Q: The target is ferredoxin from Pyrococcus furiosus: AWKVSVDQDTCIGDAICASLCPDVFEMNDEGKAQPKVEVIEDEELYNCAKEAMEACPVSAITIEEA

The starting design is an 88-residue minibinder: SNHNSLSFAAYLRMVKTSETMAKFQKSQYIVYRRLGLREAPELMKDVARGYLAREGGYSEEMVEAIVEIVEDMTPEQIKEAHRVVLAR

The predicted pose of the binder on its target:
Amino acid sequence: AWKVSVDQDTCIGDAICASLCPDVFEMNDEGKAQPKVEVIEDEELYNCAKEAMEACPVSAITIEEA
Amino acid sequence: SNHNSLSFAAYLRMVKTSETMAKFQKSQYIVYRRLGLREAPELMKDVARGYLAREGGYSEEMVEAIVEIVEDMTPEQIKEAHRVVLAR
């Protein structure tokens, strides 16, 4: 299982992760990305979240094994 | 526009020499791979206007020149720019 977080101070609101991996990420009321779920158990969701993390130009996404 | 355009060669030099531009191009490659030719340019133009202006400190004129590159990049140019990122 994996826990996903998005650093709200670092995130610039570019929507890359919500576009690449909408099952995991959404845009919040402040225009920044946040996870839709606290824990990912599906490997396919993990793979798309990891790709979104790699695409983030400001490195705001962290994925931790839980 | 008539003379605000940035050449692709100059764009590649920016990717080679600037960490900000290298991160931008890495993002573009991944987005392009996942979303394709029609959708990726629209997202990456918005990213250029946000990320490059705020984090890179580029002028509005330079950001818009990069946006024009993003709009017109071919699959071959995307791959070439990615090779520059990997070679850093």

Where do they meet?

A: The binder's helix 2 lies against the target's Leu20, Glu51, Glu54, Ala55 and Pro57. Helix 3 covers the target's Ile16 and its loop residues Ile12, Asp14, Pro57 and Val58. All structures and binding outcomes here are computed predictions, not measurements.

Q: The binder's Lys23 rests on target Pro57, and its Ser27 hydrogen-bonds to the backbone of target Ala55. What about arginine in place of Lys23 and alanine in place of Ser27?

A: Predicted affinity is essentially unchanged, so the starting design stays. Arg23 adds hydrogen bonds to the target's Ser59 and Pro57 backbone, while alanine loses serine's bond. The effects may cancel.

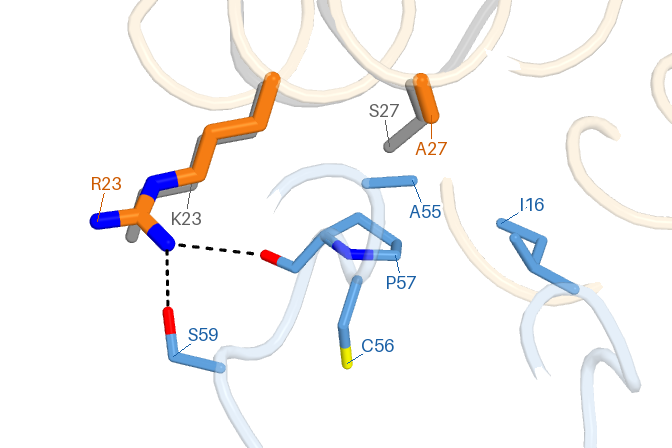
Arginine in place of Lys23 and alanine in place of Ser27, with old side chains gray, new ones orange, and target residues including Ala55, Pro57 and Ser59 blue. Only one of the repeated predictions is pictured each time, with dashes for its possible hydrogen bonds; some don't hold up in repeat predictions, and the text doesn't count them.

Q: Lys26 grazes target Glu54, and Arg54 bonds to the backbone of target Ile12. What if the binder has alanine in place of Lys26 and tryptophan in place of Arg54?

A: That is expected to reduce affinity and is dropped. Neither new residue holds the target, and packing on target Pro57 and Leu20 thins. The lost backbone bond may contribute, but neither change is isolated.

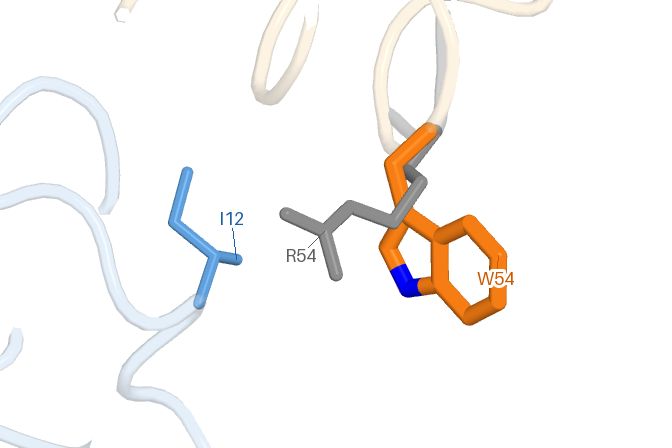
Tryptophan in place of Arg54, near target Ile12.

Q: What about valine in place of Ile30, methionine in place of Val47 and phenylalanine in place of Tyr51? Ile30 touches target Glu51, Glu54 and Ala55; Val47, target Asp14 and Ile16; and Tyr51, target Ile12, Pro57 and Val58.

A: Binding is predicted to weaken greatly. No reliable arrangement of the complex emerges, perhaps because packing is disturbed on both helices at once.

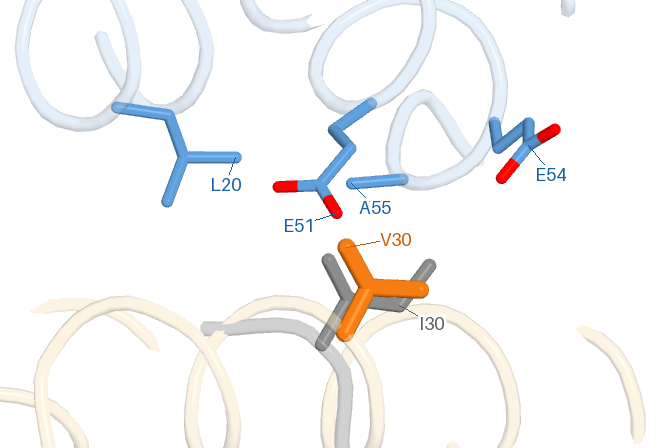
Valine in place of Ile30, near target Glu51, Glu54 and Ala55.

Q: And lysine in place of Ser27 with isoleucine in place of Tyr51, altering the bond to target Ala55 and that loop packing?

A: A large drop in affinity is expected, and the binder cannot be placed with confidence. Lysine may be too long for serine's spot, and isoleucine may cover the loops less well than a ring.

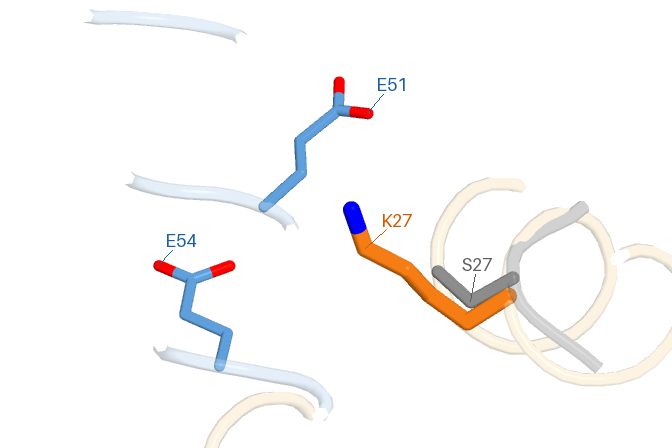
Lysine in place of Ser27, with the old binder overlaid on the new pose, near target Glu51 and Glu54.

Q: The binder's Glu55 lies against target Ile12 and Val58. How does isoleucine in place of Glu55 fare with phenylalanine in place of Ser27?

A: The pair is predicted to weaken binding sharply, so the start remains the best design so far. The binding geometry is uncertain; a ring may not fit where serine approaches the target's backbone.

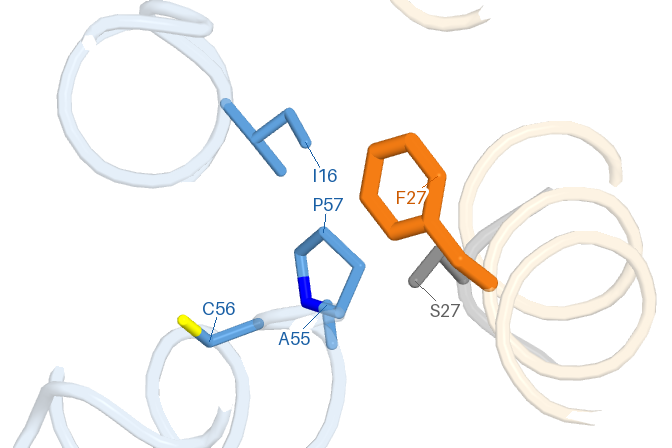
Phenylalanine in place of Ser27, near target Ile16, Ala55 and Pro57.

Q: What about methionine in place of Gly50, histidine in place of Glu55 and glutamate in place of Gln77? Of these, only Glu55 steadily touches the target.

A: This variant is expected to enhance affinity and becomes the best design so far. Met50 reaches target Gly13 and Asp14, His55 touches target Val58, and Glu77 makes no lasting contact. The binder's Lys23, Val31 and Arg54 lose contacts. Methionine's new packing plausibly outweighs those losses, though the changes share the credit.

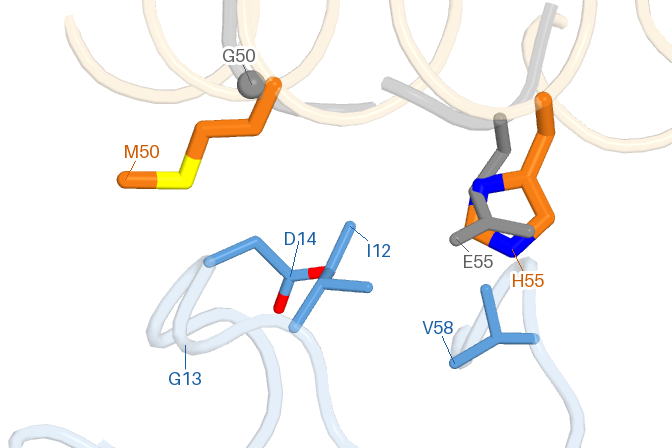
Histidine in place of Glu55 and methionine in place of Gly50, near target Ile12, Gly13, Asp14 and Val58.

Q: On that background, what about arginine in place of Lys26, which brushes target Glu54, and glycine in place of Ala53, which has no stable contact?

A: Binding is predicted to strengthen, and both carry forward. Arg26 hydrogen-bonds to the backbone of target Glu54, probably helped by its longer reach. Gly53 stays off the target, while Val31 regains target Leu20 and His55 adds target Ile12.

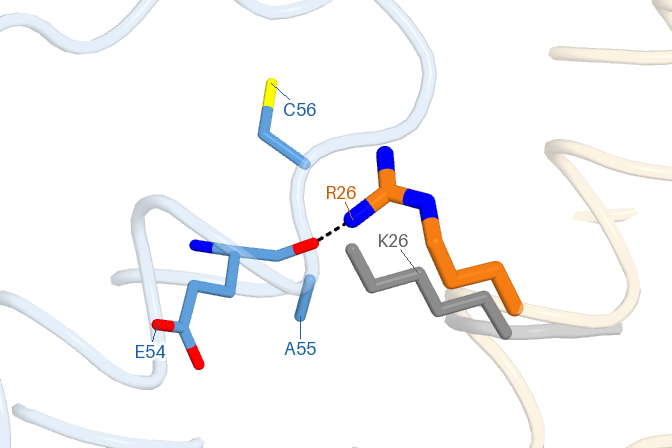
Arginine in place of Lys26, near target Glu54, Ala55 and Cys56.

Q: With Ser27 bonded to target Ala55 and Val31 on target Leu20, what about methionine in place of Ser27 and tryptophan in place of Val31?

A: They are expected to reduce affinity greatly. The model finds no dependable pose, suggesting too little room for this much bulk.

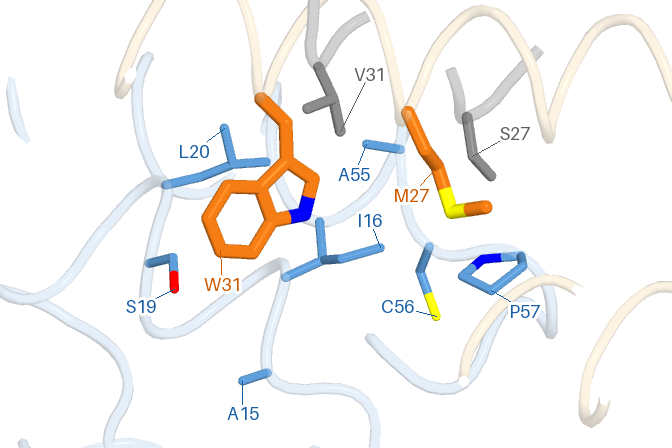
Methionine in place of Ser27 and tryptophan in place of Val31, near target Ile16, Leu20 and Ala55.

Q: Arg34 rests on target Leu20 and forms a salt bridge with target Glu51. What about valine in place of Arg34, plus tyrosine in place of the backbone-bonding Arg26?

A: Much weaker binding is predicted, with the binder's placement unresolved. Losing the arginines' polar links probably loosens helix 2 from the target.

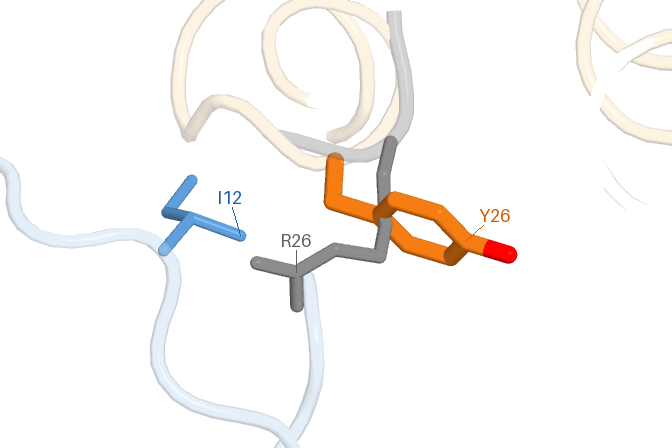
Tyrosine in place of Arg26, with the old binder overlaid on the new pose, near target Ile12.

Q: Ala10, in the binder's helix 1, sits off the interface. What does isoleucine in place of Ala10 do?

A: It is expected to enhance affinity and is kept. Ile10 is also off the interface, so contacts do not explain the gain. Better packing within the binder is one possibility.

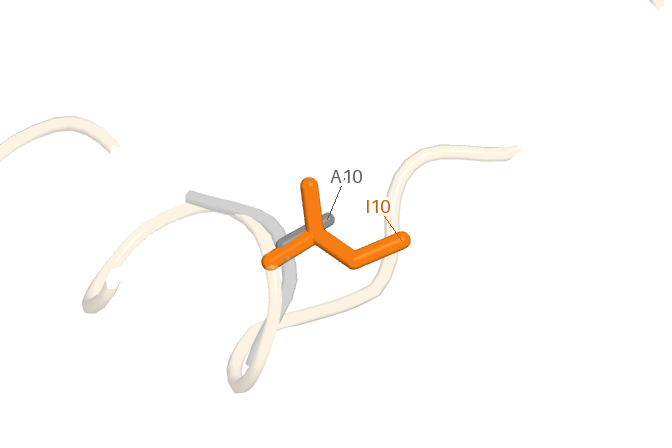
Isoleucine in place of Ala10, with no target residue nearby.

Q: And lysine in place of Met50, which lies over target Gly13 and Asp14?

A: That is predicted to weaken binding, so methionine stays. Lys50 bonds to the backbone of target Gly13 but does not pack on Asp14 or form a salt bridge with it. This patch seems to prefer nonpolar cover.

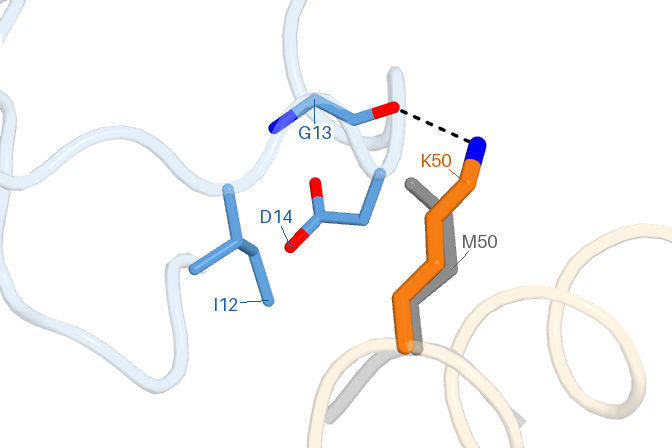
Lysine in place of Met50, near target Ile12, Gly13 and Asp14.

Q: What about tryptophan in place of Met50, on the same patch?

A: Expected affinity falls steeply. Trp50 only skims target Ile12, and despite some new packing elsewhere, Arg33 loses its salt bridge to target Glu51. A rigid ring probably cannot follow the loop as methionine does.

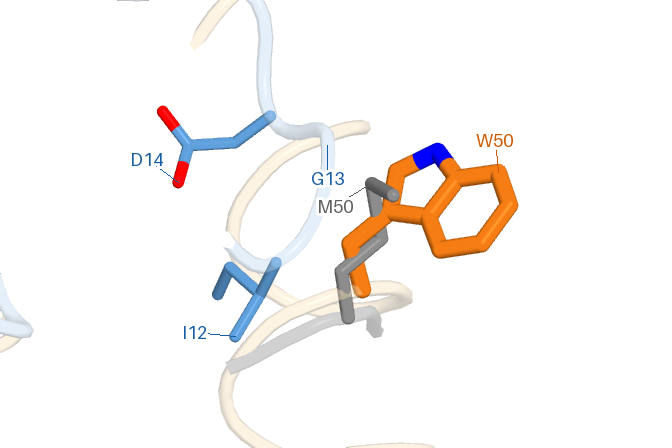
Tryptophan in place of Met50, near target Ile12, Gly13 and Asp14.

Q: The binder's Ser18, in a loop, and Pro41, in helix 3, have no regular target contact. What about asparagine in place of Ser18 and lysine in place of Pro41?

A: Together they are predicted to strengthen binding and join the best design so far. Neither engages the target, but Leu35 gains target Ser19 and Val47 gains target Asp14, while Val31 leaves target Leu20. The effect looks indirect; removing proline may steady the helix.

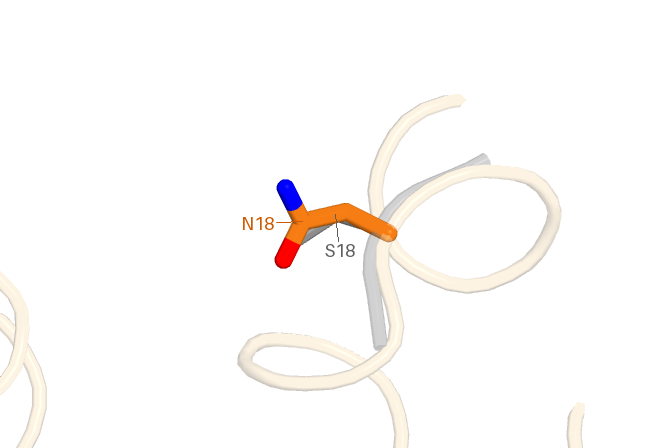
Asparagine in place of Ser18, with no target residue nearby.

Q: Leu43 sits on target Ile16, Met50 now covers target Ile12 through Asp14, and Tyr51 spans the target loops. What about isoleucine in place of Leu43, glutamate in place of Met50 and phenylalanine in place of Tyr51?

A: This variant is expected to reduce affinity substantially. Phe51 keeps tyrosine's contacts, but Ile43 and Glu50 hardly reach the target. Their lost packing is the likelier cause, and target Asp14 may repel the glutamate.

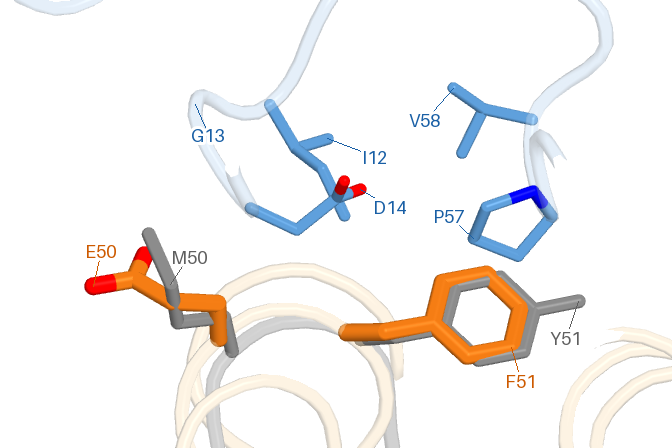
Phenylalanine in place of Tyr51 and glutamate in place of Met50, near target Ile12, Asp14, Pro57 and Val58.

Q: How about histidine in place of Gln25, arginine in place of Glu39 and valine in place of Ile66, all binder positions without stable target contacts?

A: Predicted binding stays about level, and the changes are not kept. Arg39 merely grazes target Ser19, and Val47 slips off target Asp14, apparently with little consequence.

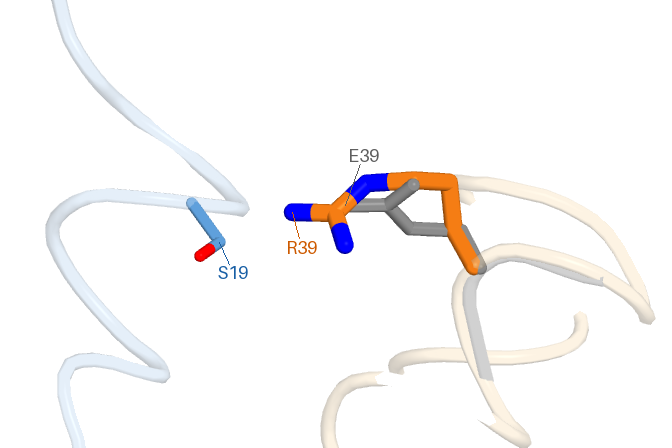
Arginine in place of Glu39, near target Ser19.

Q: Lys23 now only brushes target Pro57. What about arginine in place of Lys23, with lysine in place of the loop-covering Met50?

A: The combination is predicted to weaken binding. Arg23 again bonds to target Pro57 and Ser59, and Lys50 to target Gly13. These bonds apparently cannot repay methionine's lost packing on target Ile12 and Asp14.

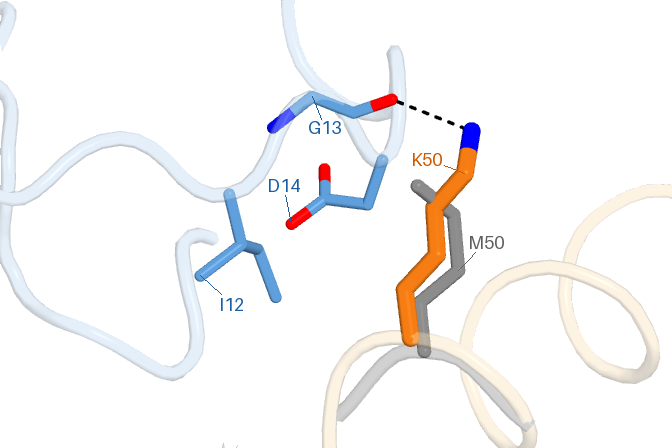
Lysine in place of Met50, beside target Ile12, Gly13 and Asp14.

Q: And lysine in place of Met50 with alanine in place of Gly53, which lies off the target?

A: Affinity is expected to fall greatly. Lys50 bonds to target Gly13 without packing, and the binder's Arg33, Leu43 and Tyr51 lose target Glu51, Ile16 and Ile12, respectively. The drop exceeds those of the other Lys50 variants, hinting that Gly53 helps helix 3 settle.

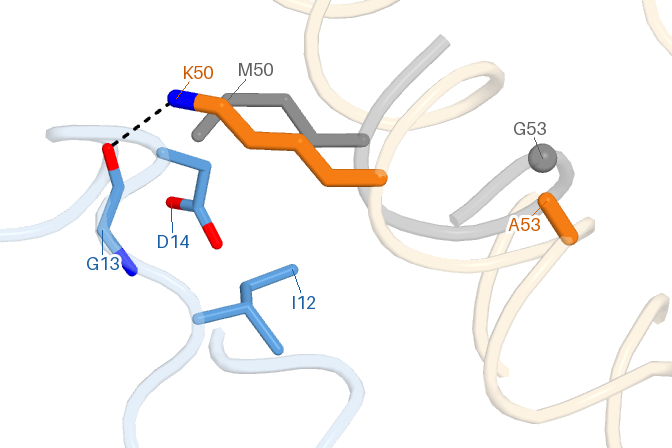
Lysine in place of Met50 and alanine in place of Gly53, near target Ile12, Gly13 and Asp14.

Q: Arg26 bonds to the backbone of target Glu54, and His55 touches target Ile12 and Val58. What about restoring lysine in place of Arg26 and glutamate in place of His55?

A: Reverting is expected to reduce affinity, so neither change is kept. Lys26 touches target Glu54 without the bond, and Glu55 holds only target Val58, although Arg54 picks up target Ile12. Either loss could be responsible.

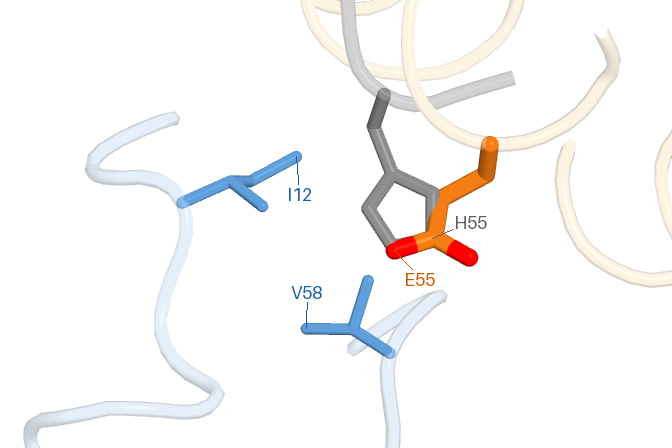
Glutamate in place of His55, near target Ile12 and Val58.

Q: Which design is best overall?

A: The one carrying Ile10, Asn18, Arg26, Lys41, Met50, Gly53, His55 and Glu77. Its interface is confidently modelled, and it is predicted to bind far more strongly than the start: SNHNSLSFAIYLRMVKTNETMAKFQRSQYIVYRRLGLREAKELMKDVARMYLGRHGGYSEEMVEAIVEIVEDMTPEEIKEAHRVVLAR

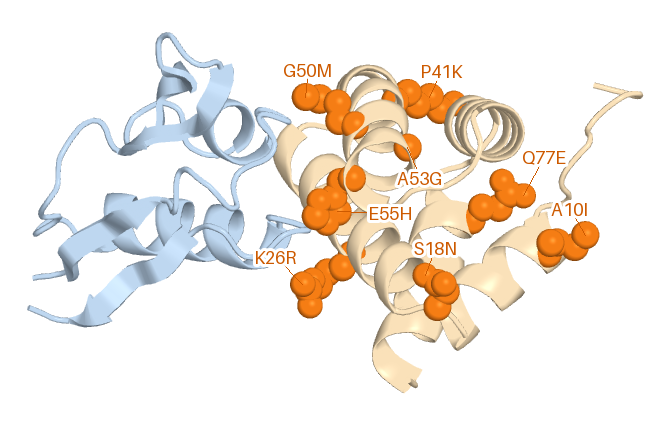
The final complex, with the target pale blue, the binder pale orange and side chains that differ from the start as orange spheres.

Q: What does this target want from a binder?

A: On helix 2, the predictions favor polar links alongside nonpolar packing. Arg26 and a small Ser27 bond to the target's backbone at Glu54 and Ala55, Arg33 and Arg34 pair with target Glu51, and Ile30 and Leu35 cover target Ala55 and Leu20.

On helix 3, they favor mostly nonpolar cover: Leu43 and Val47 on target Ile16, flexible Met50 along target Ile12 through Asp14, and the rings of Tyr51 and His55 against target Ile12 and Val58. Changes away from the interface can also help.

They disfavor charge or a bulky ring at binder position 50, even when a hydrogen bond is gained. Large residues at binder position 27, or losing Arg26 and Arg34 together, also look costly, though that evidence comes only from combined changes.